Mutating a minibinder against a minor capsid protein

Our target was a minor capsid protein from Eubacteriales, or possibly one domain of it. The binding site lay across several strands and neighboring loops, with a mix of hydrophobic, polar and charged residues.

The target sequence: MMDILTLCNLIGDITKTKIYPIEFPDIEEQTLSKLELTTAMLEEGGLFDFTMEIGTKASNPKDAERLSIDIINKLHRKTDIEYEGYQIVLITADRPYPEHKEILEDGKHFYTCKFRTLACIM

The starting minibinder, 65 residues long: NFSNSSYLSNLDDETVKHVIKPLKKHSKVNPKFKKLFEEFEKELKSSPGSTKELLVRFLKKVLKV

Backbone model:
């Protein structure tokens, strides 16, 4: 199983976006993105399937939406990526458009997008 | 509406072609996967018009879904 930090670094490299593991950091930035794993299964052949959820919050809702769409476009249907002993076979987005979830306590607009990822150990 | 494996059935034909390559690479380093992958390759050779169906069936078998 690829650990969350390695995954955040890989996704950050592909999307050219700083992606934080699990929780938004407590820092003053207009726009922040995080990544969570929601489902993972390791099978006997070293192939596994998991869901990534990337959440973005921003003071300007159009900024969060635009970044989320860019992340979707950069990740959707990526194949054959080798990174730090892992191979990403396939990344697919659930939808072509992010979901606005809520306005957070800090007043920022929170959008999410989900991806299914098929990967293996090299 | 969320299924464990439904995304596999919805792959487009272009993506299907690009997924086989990394799976073949993995078969070279994992003996158990190699055995299953070679069975898939045999089936594909016998029925080349069914690539997506065979790939999805193979992946569901390996992922046990």
């Amino acid at each position: 199983m690829m650990d969350i930090l390695t995954l955040c670094n890989l996704i950050g490299d592909i999307t050219k976006t700083k992606i934080y593991p699990i929780e938004f950091p407590d820092i003053e930035e207009q726009t922040l993105s995080k990544l969570e794993l929601t489902t993972a299964m390791l099978e006997e052949g070293g192939l596994f399937d998991f869901t990534m959820e990337i959440g973005t919050k921003a003071s300007n809702p159009k900024d969060a939406e635009r970044l989320s769409i860019d992340i979707i476009n950069k990740l959707h249907r990526k194949t054959d990526i080798e990174y730090e002993g892992y191979q990403i076979v396939l990344i697919t987005a659930d939808r072509p458009y992010p979901e606005h979830k809520e306005i957070l306590e800090d007043g920022k607009h929170f959008y999410t997008c989900k991806f299914r990822t098929l990967a293996c150990i090299m | 509406n969320f299924s464990n494996s439904s995304y596999l059935s919805n792959l487009d034909d272009e993506t299907v072609k690009h997924v086989i390559k990394p799976l073949k690479k993995h078969s070279k380093v994992n003996p158990k996967f190699k055995k299953l992958f070679e069975e898939f390759e045999k089936e594909l050779k016998s029925s080349p018009g069914s690539t997506k169906e065979l790939l999805v069936r193979f992946l569901k078998k390996v992922l046990k879904v």

All structures and binding effects here came from computation, not from experiment. Each mutant was made from the running best and compared with it, beginning with the starting design.

1. We begin with K25Y, in the binder's second helix, where Lys25 formed salt bridges with the target's Asp80 and Glu82. The mutation was predicted to weaken binding. The tyrosine only grazed the target's Gln87, and a neutral ring probably could not make up for the lost attraction to the acidic side chains.

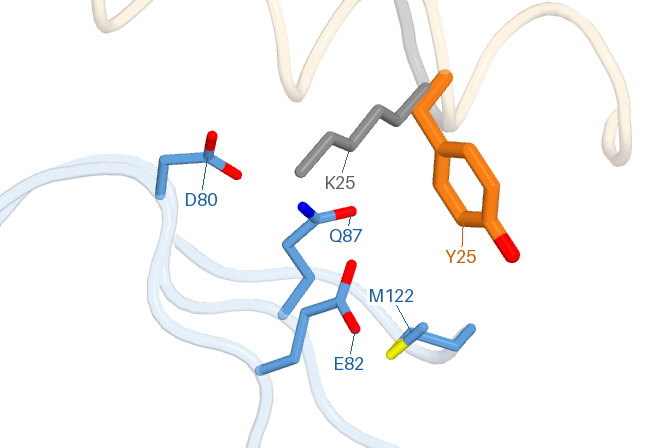
K25Y near the target's Asp80, Glu82 and Gln87, with the old side chain in gray, the new one in orange and target residues in blue. Only one of the repeated predictions is pictured each time, with dashes for its possible hydrogen bonds; the text counts only contacts that most of the models share.

2. H26W changed the next residue along. The binder's His26 hydrogen-bonded to the target backbone at Gly45 and Ile121 and rested against Gly46 and Cys120. This mutant underperformed in silico. Tryptophan kept the Gly45 bond and lay against Gly46, Cys120, Ile121 and Met122, but the Ile121 bond disappeared, as did the packing of binder Lys32 and Phe33 against target Glu44 and Leu47. The bulky ring may have unsettled its neighbors.

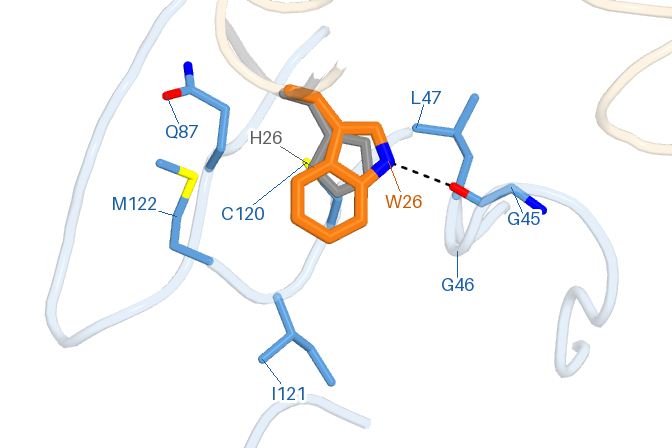
H26W among the target's Gly45, Gly46, Cys120, Ile121 and Met122.

3. P22T replaced a proline in the binder's second helix that nestled against the target's Asp80, Gln87 and Val89. The change was computed to be unfavorable. Threonine touched the same residues, but losses elsewhere included the salt bridge from binder Lys21 to target Asp80 and the bond from binder His26 to target Ile121. Proline restricts the backbone, and here it may have shaped the helix to suit the site.

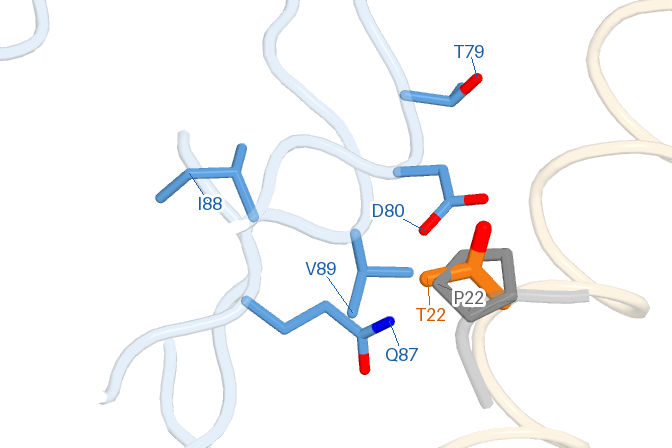
P22T beside the target's Asp80, Gln87 and Val89.

4. D12N altered a binder loop, where Asp12 lay against the target's Arg77 and formed a salt bridge with it. The result was a predicted loss. Asparagine, similar in size but neutral, kept the packing without the bridge, which suggested that the negative charge itself mattered.

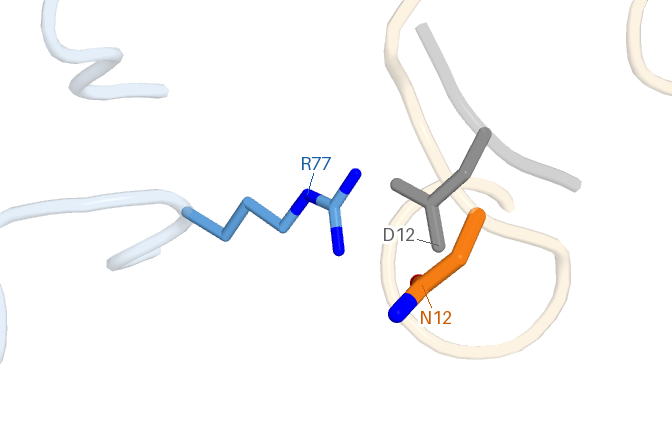
D12N beside the target's Arg77.

5. K32D reversed a charge in the binder's third helix, where Lys32 touched the target's Glu44 and paired with its charge. Predicted binding was essentially unchanged, and the mutation was not kept. Aspartate made no lasting contact with the target. The original bridge apparently contributed little, as can happen when charges are well exposed to water.

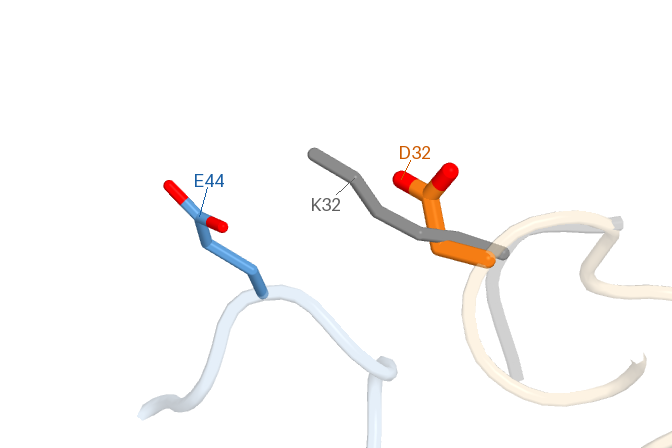
K32D with the target's Glu44.

6. Y7K took us to the binder's first helix, where Tyr7 hydrogen-bonded to the target's Asp49 and leaned on Arg116. The mutation was predicted to impair binding. Lysine gave up those partners for a salt bridge with the target's Asp94, while binder Phe33 and Leu63 lost some packing. The new charge pair seemed a poor exchange for what the ring and its hydroxyl had supplied.

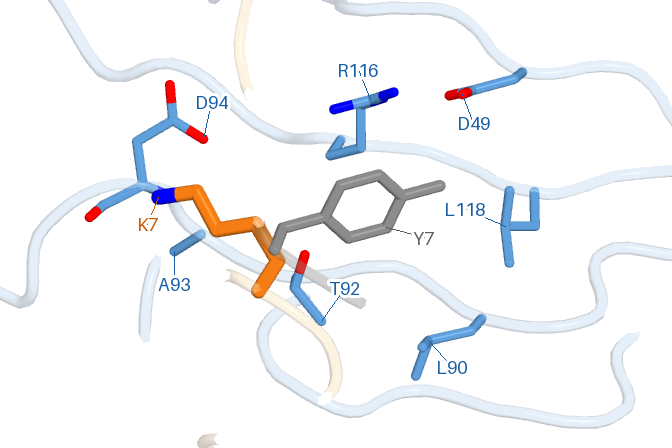
Y7K near the target's Asp49, Asp94 and Arg116.

7. D12W put tryptophan in place of the binder aspartate that paired with the target's Arg77. The predicted loss was large. The binder could not be placed reliably on the target, so there were no new contacts to interpret. Removing the charge while adding bulk may have cost more than removing the charge alone.

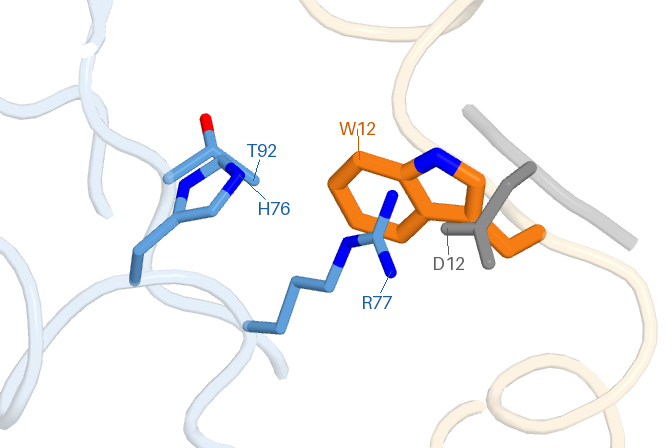
D12W with the target's His76, Arg77 and Thr92.

8. Y7R revisited the binder tyrosine that contacted the target's Asp49 and Arg116. This mutation was computed to be unfavorable. Arginine hydrogen-bonded to the target's Thr92 and still touched Arg116, but brought like charges together. Repulsion may have contributed, although the feature shared with the lysine mutant was the loss of the aromatic ring and its bond to Asp49.

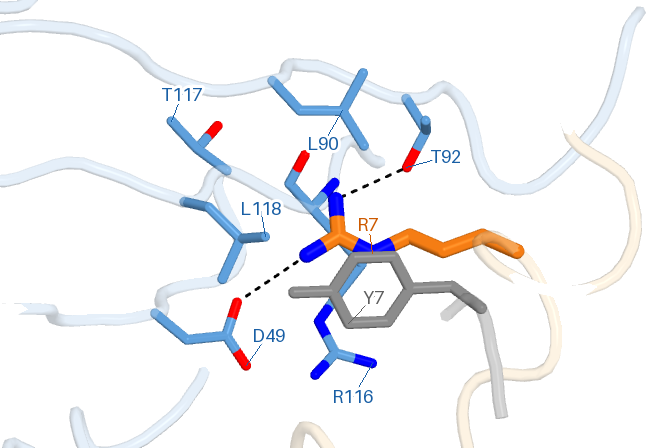
Y7R near the target's Asp49, Thr92 and Arg116.

9. L63R changed the binder's fourth helix, where Leu63 sat against the target's Leu47, Phe48, Asp49 and Leu118. It was predicted to weaken binding. Arginine formed a salt bridge with Asp49 but lost the packing, and binder Tyr7 and His26 lost their bonds to target Asp49 and Ile121, respectively. A charged group probably suited this largely hydrophobic patch poorly, and it may have competed with Tyr7.

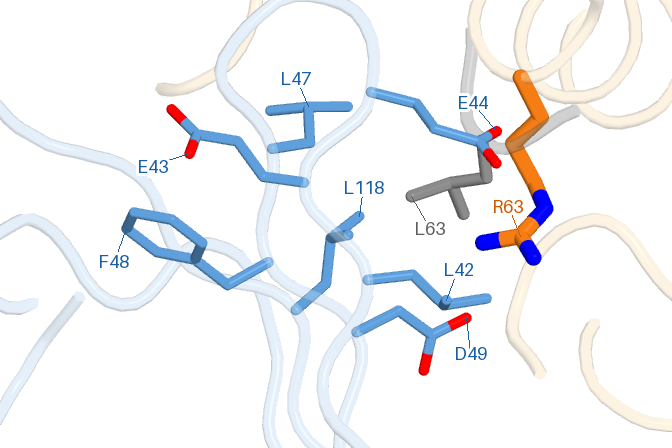
L63R among the target's Leu47, Phe48, Asp49 and Leu118.

10. V19N placed an amide in the binder's second helix, where Val19 touched the target's Leu90. The mutant underperformed in silico by a wide margin. No dependable model of the complex emerged, so any explanation was tentative, but a polar side chain would be costly to bury against leucine.

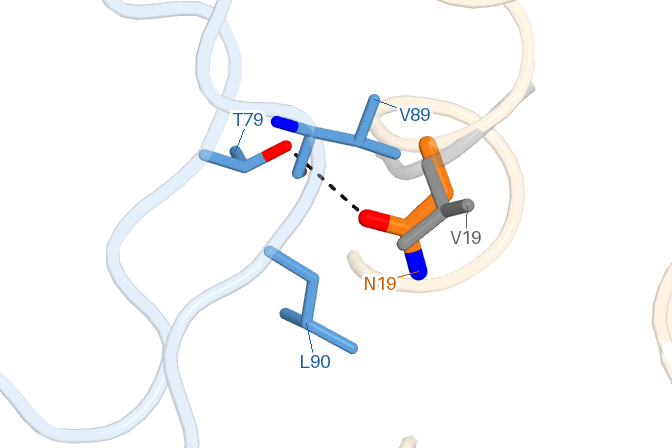
V19N with the target's Thr79, Val89 and Leu90.

11. H26Y returned to the binder histidine that bonded to the target backbone at Gly45 and Ile121 and touched Gly46 and Cys120. The mutation was predicted to strengthen binding, and this mutant became the running best. Tyrosine lost those hydrogen bonds but lay across Gly46, Cys120 and Met122. Its ring may have fitted this surface better. Tryptophan had also reached Met122, however, so that contact alone did not explain the gain.

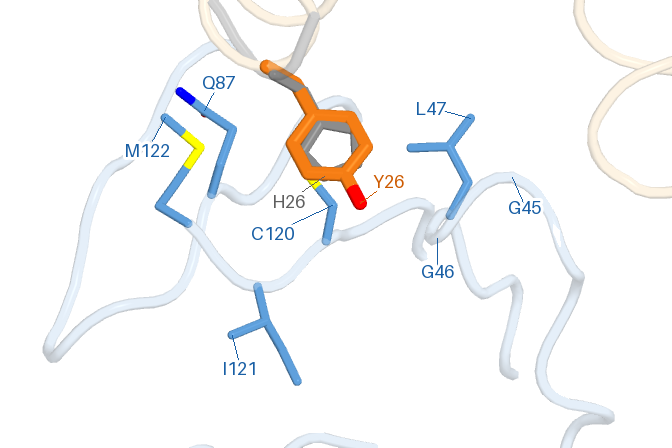
H26Y among the target's Gly45, Gly46, Cys120, Ile121 and Met122.

12. Y26F removed the hydroxyl from the binder's new tyrosine, which rested on the target's Gly46, Cys120 and Met122. The change was computed to be about neutral, so tyrosine stayed. Phenylalanine covered the same residues, suggesting that the six-membered ring mattered more than the hydroxyl.

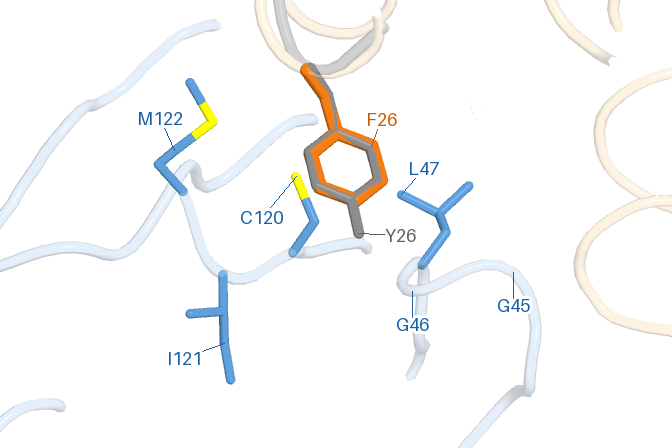
Y26F beside the target's Gly46, Cys120 and Met122.

13. P48K replaced a proline in a binder loop that had no persistent contact with the target. It brought a predicted gain and was carried forward with H26Y in the running best. Lysine made no persistent contact either, so the contacts did not explain the result. An effect on loop shape or overall charge was possible, but untested.

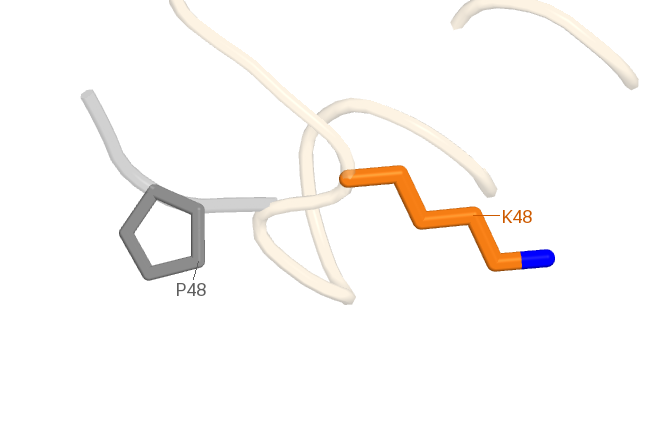
P48K, with the old binder laid onto the new pose and no target residue close enough to draw.

14. L8R introduced a charge into the binder's first helix, where Leu8 only brushed the target's Leu118. It was predicted to impair binding severely. Arginine found no stable partner on the target. Binder Ser6 and Tyr7 gained contacts, while binder Asn4 lost its backbone bond to target Arg116, and binder Leu11 and Asp12 lost their packing against target Leu90 and Arg77. The leucine may have held this whole stretch in position.

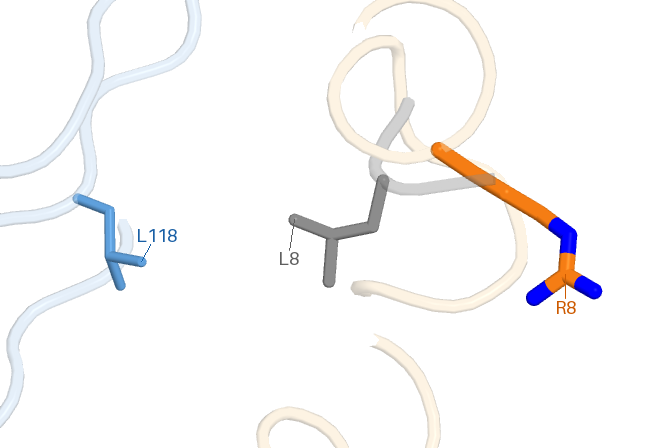
L8R with the target's Leu118.

15. K25R exchanged one positive side chain for another at the binder position that paired with the target's Asp80 and Glu82. The outcome was a large predicted loss. Yet arginine kept the salt bridges, touched the target's Met122 and hydrogen-bonded to Gln87. Contacts shifted elsewhere, with some gained but binder Tyr26 and Phe33 leaving the target's Leu47. Accommodating arginine's broader tip may have disturbed more valuable packing.

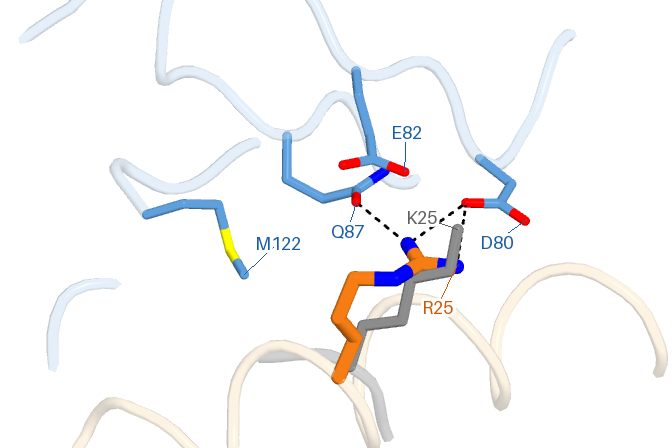
K25R near the target's Asp80, Glu82, Gln87 and Met122.

16. P22V substituted valine for the binder proline lying against the target's Asp80, Gln87 and Val89. This was computed to be strongly unfavorable. Valine kept those contacts and others appeared elsewhere, but binder Lys21 lost its salt bridge to target Asp80, just as with threonine. That again pointed to a role for proline's geometry, although both replacements were beta-branched and might simply have fitted the helix poorly.

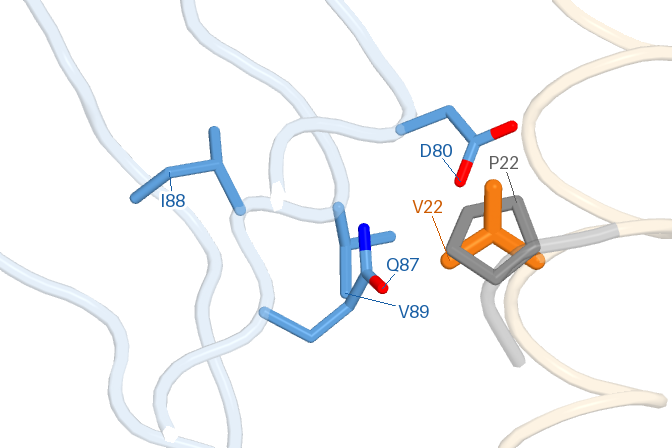
P22V beside the target's Asp80, Gln87 and Val89.

17. L59M lengthened a side chain in the binder's fourth helix, where Leu59 now made only glancing contact with the target's Leu47 and Leu118. The mutation was predicted to weaken binding greatly. Methionine settled against those leucines, but binder Val62 left target Gly45, and binder Lys64 lost its packing and salt bridge with target Glu44. A closer fit at one spot may have displaced the end of the helix.

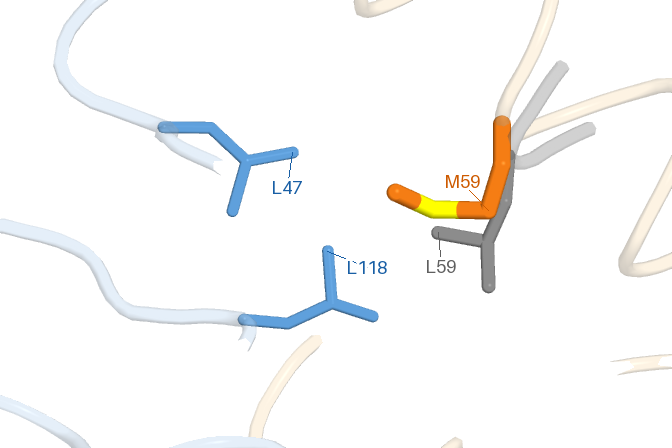
L59M with the target's Leu47 and Leu118.

The best design overall carried H26Y and P48K. It far outperformed the starting design in silico, and its interface was predicted with confidence.

Its sequence: NFSNSSYLSNLDDETVKHVIKPLKKYSKVNPKFKKLFEEFEKELKSSKGSTKELLVRFLKKVLKV

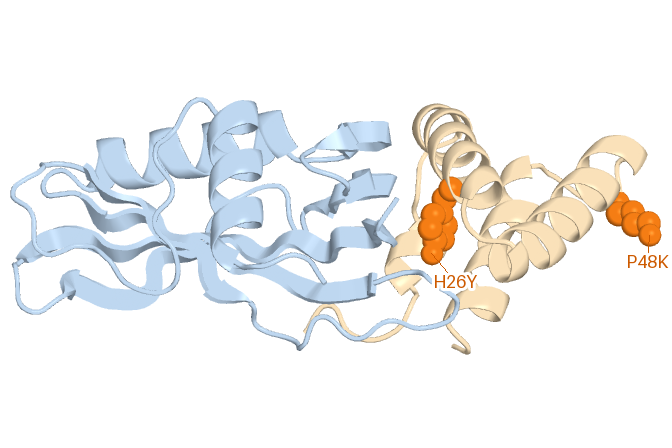
The whole final complex, with the target in pale blue, the binder in pale orange and the side chains from H26Y and P48K as orange spheres.

So what did this target want from a binder? The predictions favored nonpolar side chains over its hydrophobic surface. In the final model, binder Leu11 and Val19 covered target Leu90, while binder Leu23, Phe33, Val62 and Leu63 gathered around target Leu47. Binder position 26 did best with tyrosine or phenylalanine over the target's Gly46, Cys120 and Met122, and position 22 with proline against Asp80, Gln87 and Val89.

Around that packing, the predictions favored particular polar partners on the binder: aspartate at 12 for the target's Arg77, lysine at 25 for Asp80 and Glu82, and tyrosine at 7 for Asp49 and Arg116. The binder's Lys32 appeared dispensable, whereas its Leu8 and Lys48 were preferred to the alternatives tried despite little or no target contact.

The predictions argued against polar or charged replacements at binder positions 8, 19 and 63, positive charge at 7, loss of charge at 12 or 25, beta-branched residues at 22 and tryptophan at 26. They also disfavored the seemingly mild changes to arginine at 25 and methionine at 59, which added contacts locally while others were lost across the interface.